An arginine projects from a strand of the copper chaperone PCu(A)C from Sphingomonadaceae, at a site it shares with aromatic residues, methionines and several loops. The starting design, a 63-residue minibinder, meets this surface with three helices.

Target sequence: MGVAAMALASCSPPKELSVDGAWVRLGAVTGRPAAAYFTVHGGPTPATLISATTDVAIRSEMHETMDKGGMSTMTPLAKVEIPANTDVAFAPGGRHVMLFDMNSGIKPADRVTLTFAFADGTRIINNATVVAAGTPVGK

Starting binder: SEAEIERYQREMLARVEELAEQGKYKEALKFLEEEYKKQPDDYKKYIDLAFVFLQDLQMVMQQ

The two are predicted to dock like this:
Amino acid sequence: MGVAAMALASCSPPKELSVDGAWVRLGAVTGRPAAAYFTVHGGPTPATLISATTDVAIRSEMHETMDKGGMSTMTPLAKVEIPANTDVAFAPGGRHVMLFDMNSGIKPADRVTLTFAFADGTRIINNATVVAAGTPVGK
Amino acid sequence: SEAEIERYQREMLARVEELAEQGKYKEALKFLEEEYKKQPDDYKKYIDLAFVFLQDLQMVMQQ
Repeated sequence: MGVAAMALASCSPPKELSVDGAWVRLGAVTGRPAAAYFTVHGGPTPATLISATTDVAIRSEMHETMDKGGMSTMTPLAKVEIPANTDVAFAPGGRHVMLFDMNSGIKPADRVTLTFAFADGTRIINNATVVAAGTPVGK
Repeated sequence: SEAEIERYQREMLARVEELAEQGKYKEALKFLEEEYKKQPDDYKKYIDLAFVFLQDLQMVMQQ
């Protein structure tokens, strides 16, 4: 008889911290790093992304491309703040995760697992689609 | 010599960007491959960053 309580759940709950749209672009030259891209959707409270890793690469690092005074720089990001209710994108030309020494058996159209670790100990796991180097954005 | 590495990164990204703006993506890749073979190990991560930078430029500029 507890069915009536479920009607109250029809109110939209606050968005939960989540990640989607994950994909990995292979390096243009064999042995050079791949790059991971994705969007983090902030939940009801602020979060701090500490890392994005995968078991098919030796290590990963977060970086951001900046244009300062007409010169591009790539700055390491030890962490990325995720404000409450805010989307934070990792996209070509902006933030990315470098994936070093990715397993050479990974091919376009394969799926790989990305693990996103947050400062409070939260871990989110997504499958990312692998794309070839030179793939146009949105493919 | 952290200052030397930082200058190297800036010069490398500028060179790669110049070639990409001219549509010379294959030449930029070849330049980076030659740099990777030539440079000491502690410079190689910055060359890897330049590979990612070039590939991002190619994706963005071809839209």

That arginine, target Arg25, pairs with binder Asp56 on helix 3. All structures and outcomes here are computed, not measured, with each change judged by how a structure prediction rates the interface. Substituted positions always belong to the binder, and the residues they contact belong to the target.

## Candidate 1: Q55N

Gln55, on helix 3, lies against target Arg25, Gly27 and Ala28 and hydrogen-bonds to the backbone of Leu26 and Ala28. Shortening it to asparagine gives a poorer predicted binder, so glutamine stays. Asn55 reaches only Arg25, probably leaving a polar amide in the interface without the loop partners that would satisfy it.

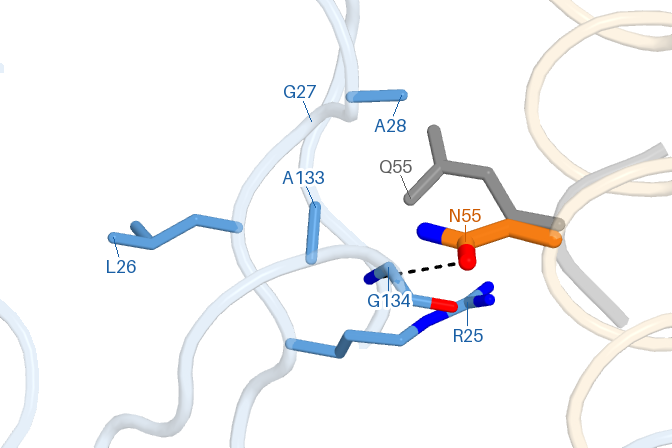
Q55N beside target Arg25, Leu26, Gly27 and Ala28, with the old side chain in gray, the new one in orange and target residues in blue. Here and below, any dashes link polar atoms that lie close in one sampled model; the discussion ignores those that don't recur across predictions.

## Candidate 2: F51W

Phe51, on helix 3, rests on target loop residues Val29 and Arg32. Tryptophan here ranks lower and is dropped. It keeps the same partners, but binder Gln55 loses contact with Gly27, suggesting that the larger ring disturbs the fit along this loop.

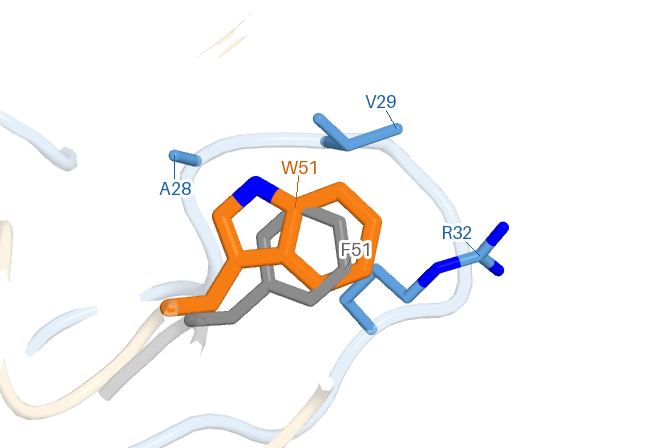
F51W with target Ala28, Val29 and Arg32.

## Candidate 3: D56H

Besides its salt bridge to Arg25, Asp56 touches target Pro92 and hydrogen-bonds to Tyr37 and the Gly93 backbone. Histidine is strongly disfavored by the calculation, and aspartate remains. The binder can no longer be placed reliably. A bulkier, mostly neutral ring presumably cannot replace a compact carboxylate in this polar network.

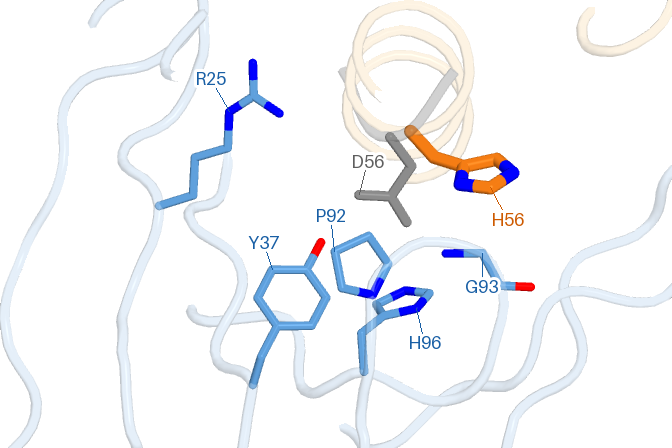
D56H among target Arg25, Tyr37, Pro92, Gly93 and His96.

## Candidate 4: K45R

Lys45, early in helix 3, forms a salt bridge with target Glu61 and leans on Phe100. Arginine leaves the ranking about the same, so the working design keeps lysine. Arg45 holds the bridge but leaves Phe100 and approaches the positive Arg59, which may cancel any benefit.

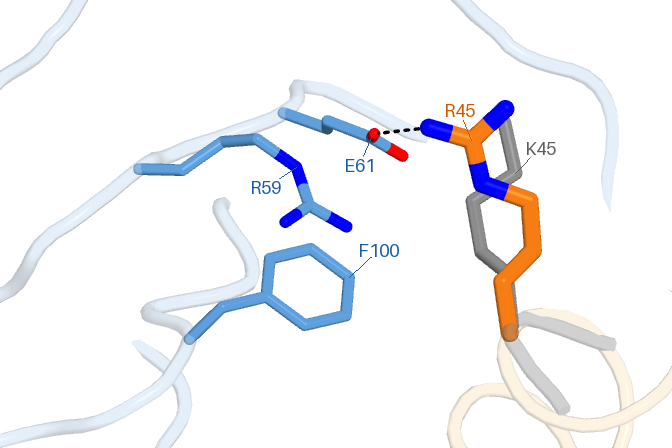
K45R near target Arg59, Glu61 and Phe100.

## Candidate 5: Q9H

On helix 1, Gln9 hydrogen-bonds to the backbone of target Met74, a strand residue. Histidine is predicted to strengthen binding and enters the working design. His9 keeps the hydrogen bond and also lies against Met74, so its ring probably adds packing without sacrificing the polar contact.

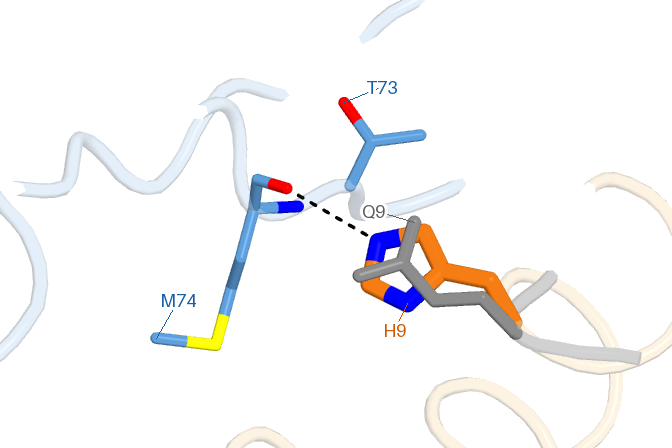
Q9H beside target Thr73 and Met74.

## Candidate 6: L49M

Leu49, on helix 3, sits on a patch formed by target His63, Met74 and Met98. The methionine version ranks higher and is carried forward. Met49 touches Met74 and Met98 but not His63, and binder Leu13 loses Met74. A flexible, unbranched chain may suit this patch, though the contacts do not explain the gain.

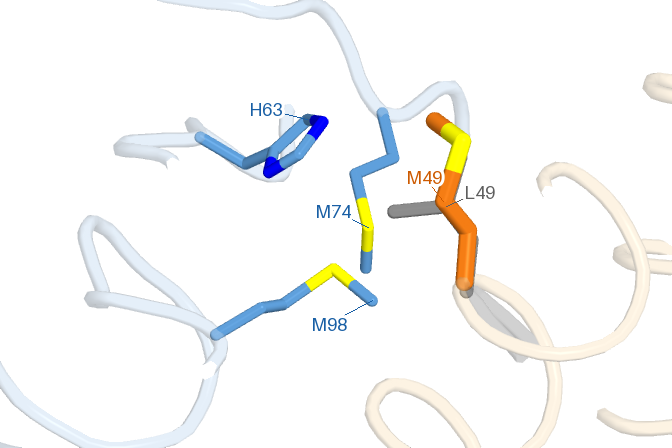
L49M against target His63, Met74 and Met98.

## Candidate 7: H9I/D56Y/Q62L/Q63V

His9 rests on target Met74, Asp56 holds its network around Arg25, and the C-terminal Gln62 and Gln63 graze Gly134 and Val137, respectively. The combination is a far poorer predicted binder and is discarded. No dependable binding arrangement emerges. D56Y is the likeliest cause, given the result with histidine there, but it is not isolated.

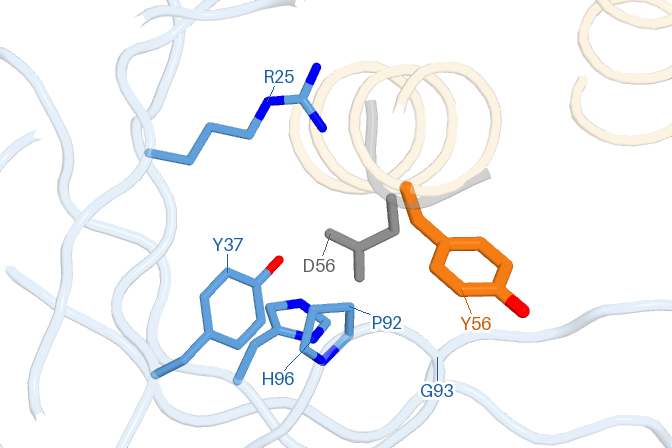
D56Y among target Arg25, Tyr37, Pro92, Gly93 and His96.

## Candidate 8: L13F/E17K

Along helix 1, Leu13 touches target Thr73 and Glu17 hydrogen-bonds to Ser72. The calculation favors the new pair, and both substitutions join the working design.

Phe13 spans Ser72, Thr73 and Met74, while Lys17 forms a salt bridge with Asp67 and a hydrogen bond to the Gly70 backbone. Elsewhere on the binder, His9 gains Thr73, Met49 regains His63 and Phe53 loses Met74. Broader coverage of the strand and a complementary charge could both contribute, but their shares cannot be separated.

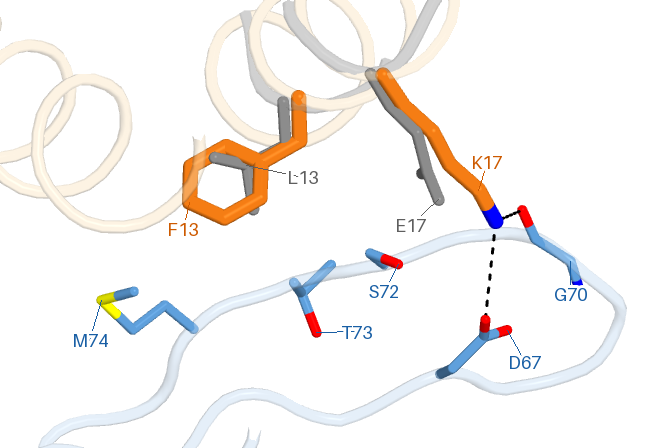
L13F/E17K with target Asp67, Gly70, Ser72, Thr73 and Met74.

## Candidate 9: Q58E

Gln58, late in helix 3, only brushes target Gly134. Predicted binding is essentially unchanged with glutamate, which is not adopted. Glu58 makes the same faint contact, and its charge apparently finds no partner.

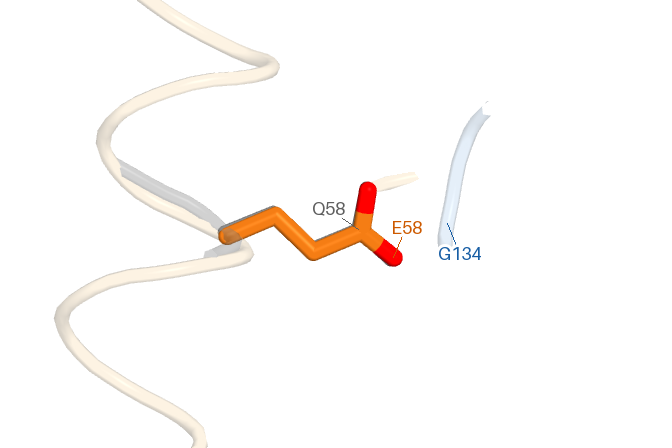
Q58E near target Gly134.

## Candidate 10: K17H/D56A/M59E/Q62W

Lys17 engages target Asp67 and Gly70, and Asp56 bridges to Arg25. Met59 lies across Trp23, Arg25 and Val137, while Gln62 skims Gly134 and Pro136. This set ranks lower and is left behind.

His17 has no stable partner, Ala56 keeps only Pro92, and binder Gln55 loses its hydrogen bond to Ala28. Trp62 settles on Pro136, and Glu59 takes over the Arg25 salt bridge and bonds to the Val137 backbone. That replacement carboxylate may partly offset the loss of Asp56.

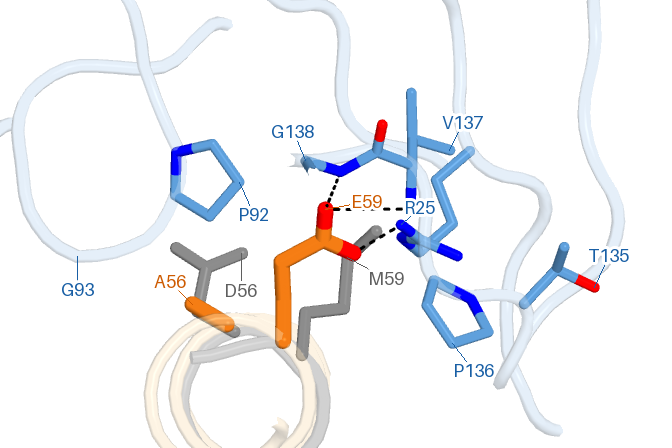
D56A/M59E with target Arg25, Pro92, Gly93 and Val137.

## Candidate 11: K17R/Y36E/F53W/D56E

Lys17 pairs with target Asp67, and Tyr36, on helix 2, lies along Arg32 and hydrogen-bonds to it. Phe53 covers Thr65 and Ser72, while Asp56 pairs with Arg25. Together the substitutions are predicted to weaken binding greatly, and none is kept.

Arg17 retains the Asp67 bridge, Glu36 forms one with Arg32, and Trp53 extends to Asp67. Glu56 adds hydrogen bonds to Thr65 and His96 but gives up Arg25. Binder Leu29 also loses Ala28, and binder Glu33 and Phe51 lose Val29. The new polar contacts seem unable to repay these losses.

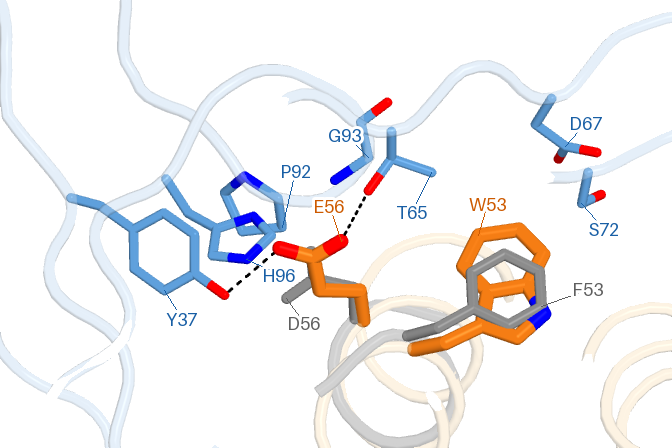
F53W/D56E with target Tyr37, Thr65, Asp67, Ser72 and His96.

## Candidate 12: Y36G/K45H/M49L/Q55Y

Tyr36 holds target Arg32, and Lys45 by now has no lasting contact. Met49 covers His63, Met74 and Met98, and Gln55 follows the stretch from Arg25 to Ala28. The candidate ranks far lower, leaving the working design as it is.

Gly36 and His45 hardly reach the target, Leu49 keeps the same patch, and Tyr55 loses Leu26 and Gly27. Binder Phe51 again parts from Val29. Stripping away the Tyr36 ring and reversing L49M are both plausible costs.

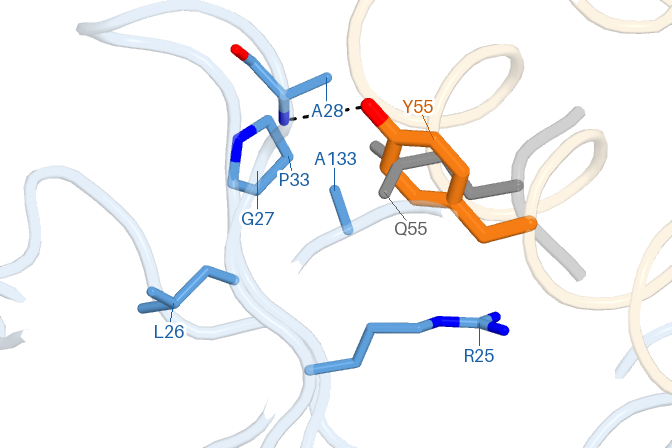
Q55Y beside target Arg25, Leu26, Gly27 and Ala28.

## Candidate 13: K17H/L29Y

Lys17 reaches target Asp67 and the Gly70 backbone, while Leu29, on helix 2, touches Ala28. The pair is disfavored by the calculation and set aside. His17 retains just a glancing contact with Gly70, and Tyr29 finds nothing beyond Ala28. The missing salt bridge is a likely cost, although the larger tyrosine may also matter.

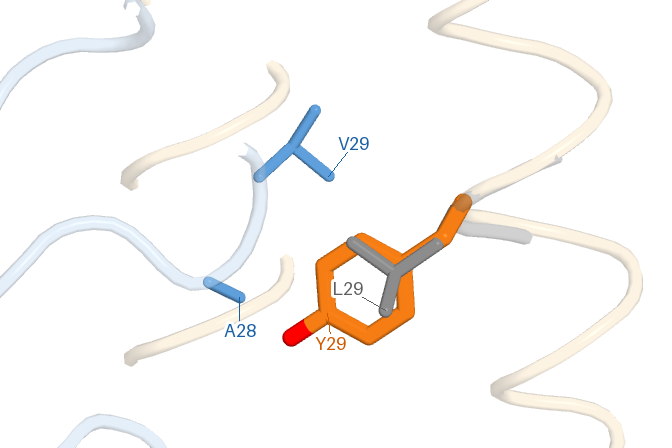
L29Y beside target Ala28 and Val29.

## Candidate 14: F13N/E33D/M49Q/Q62D

Phe13 covers target Ser72 through Met74, and Glu33, on helix 2, rests against Val29. Met49 occupies the methionine-rich patch, and Gln62 lightly meets Gly134 and Pro136. The result is a much poorer predicted binder and is not retained.

Asn13 offers only a hydrogen bond to the Ser72 backbone, and binder His9 loses its own to Met74. Asp33 and Asp62 make marginal contact, while Gln49 keeps methionine's partners. Putting polar amides where hydrophobic side chains covered Met74 probably accounts for part of the drop.

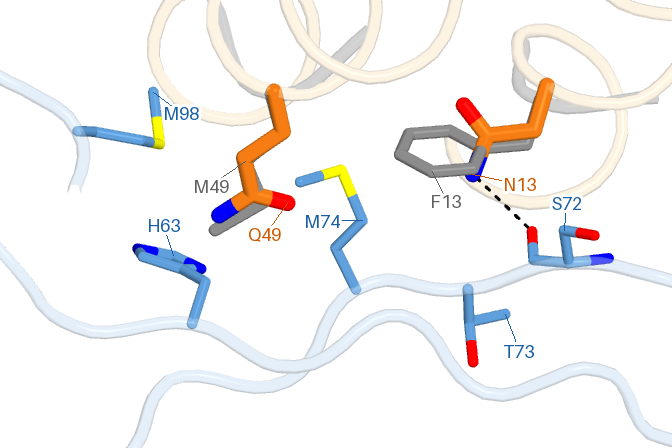
F13N/M49Q with target His63, Ser72, Thr73, Met74 and Met98.

## Candidate 15: F13P/D48N/F51Y/V60F

Phe13 lies along target Ser72 through Met74. On helix 3, Asp48 bridges to Arg32 and touches Pro33 and Phe100, Phe51 meets Val29 and Arg32, and Val60 meets Pro92. The calculation heavily disfavors this set, so it is dropped.

Pro13 loses Thr73 and may distort helix 1, Asn48 forfeits the salt bridge, and Phe60 leaves Pro92. Tyr51 hydrogen-bonds to Arg32 but loses Val29. Target Arg32 also gains a bridge to binder Glu33 and loses its hydrogen bond to binder Tyr36. No single cause can be picked out.

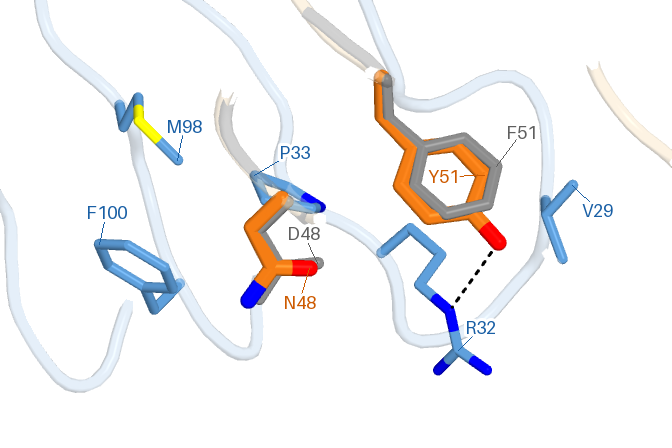
D48N/F51Y with target Val29, Arg32, Pro33 and Phe100.

## Candidate 16: E34D

Glu34, on helix 2, has no persistent contact with the target. Aspartate ranks about level with it, and glutamate stays. Asp34 is equally unengaged and carries the same charge, which probably explains the indifference.

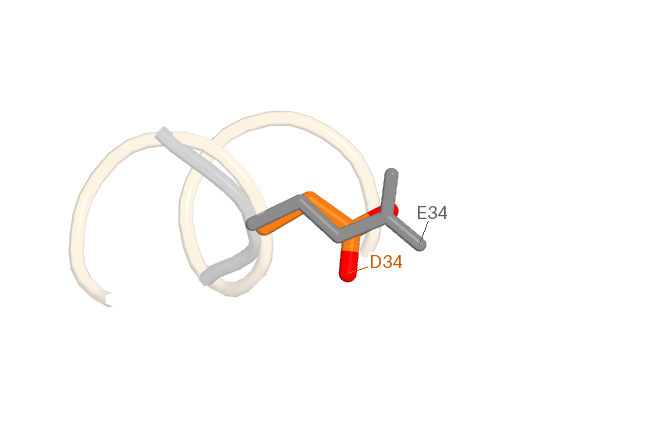
E34D, with no target residue near enough to be drawn.

## Candidate 17: Y36E

Tyr36, which lies against target Arg32 and hydrogen-bonds to it, now changes alone. Glutamate is predicted to weaken binding sharply, so tyrosine is retained. Glu36 makes a salt bridge with Arg32, but the ring's packing is gone and binder Phe51 loses Val29, as in candidates 11 and 12. Tyrosine seems to support the fit against this loop in a way that an exposed charge pair cannot.

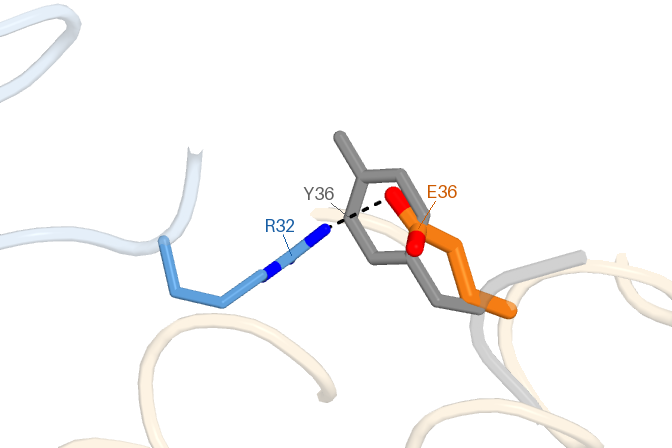
Y36E beside target Arg32.

## Candidate 18: F31L/Q55G/M59H/V60L

Phe31, on helix 2, has no regular target partner. Gln55 runs along target Arg25 through Ala28, Met59 touches Trp23, Arg25 and Val137, and Val60 touches Pro92. This combination is a better predicted binder and becomes the working design.

Leu31 remains out of contact. Gly55 keeps only the hydrogen bond from its backbone to Arg25, and the backbone of binder Val52 gains one to the same arginine. His59 lies against Trp23 and Pro92, and Leu60 stays on Pro92. Unlike asparagine, glycine leaves no unsatisfied side-chain amide and may let the helix settle around Arg25, but none of these substitutions is tested alone.

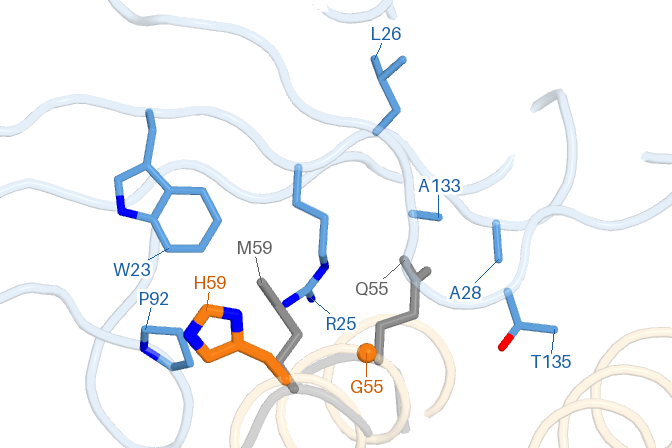
Q55G/M59H with target Trp23, Arg25, Leu26, Ala28 and Pro92.

## The resulting design and the target's preferences

Candidate 18 is the best overall, carrying Q9H/L13F/E17K/F31L/L49M/Q55G/M59H/V60L. It ranks far higher than the start, and its interface is predicted with confidence.

Final binder: SEAEIERYHREMFARVKELAEQGKYKEALKLLEEEYKKQPDDYKKYIDMAFVFLGDLQHLMQQ

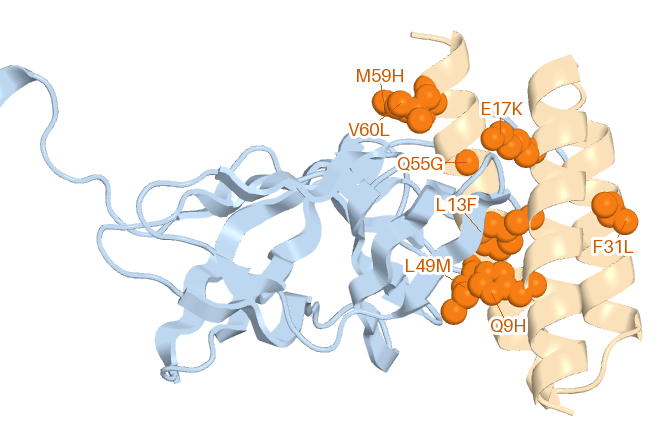
The whole final complex, with the target in pale blue, the binder in pale orange and side chains that differ from the start as orange spheres.

The predictions favor a binder that accommodates target Arg25 and Arg32 in different ways. Arg25 suits a short carboxylate at binder position 56, which also reaches target Tyr37 and Gly93. Arg32 suits aromatic packing from binder Tyr36 and Phe51, with binder Asp48 supplying the charge.

Around target Met74, the calculation prefers histidine at binder position 9 and methionine at 49, along with phenylalanine at 13 combined with a lysine at 17 facing target Asp67. Binder Gly55, His59 and Leu60 are supported only as a group with Leu31. The modest changes tried at positions 34, 45 and 58 make little predicted difference.

The predictions argue most strongly against replacing Asp56 or removing the Tyr36 ring. They also disfavor tryptophan at 51, asparagine at 55 and, on the weaker evidence of combined substitutions, polar amides at 13 and 49 or histidine at 17. An added salt bridge is not enough when it comes at the expense of packing against the target's Val29 and Arg32.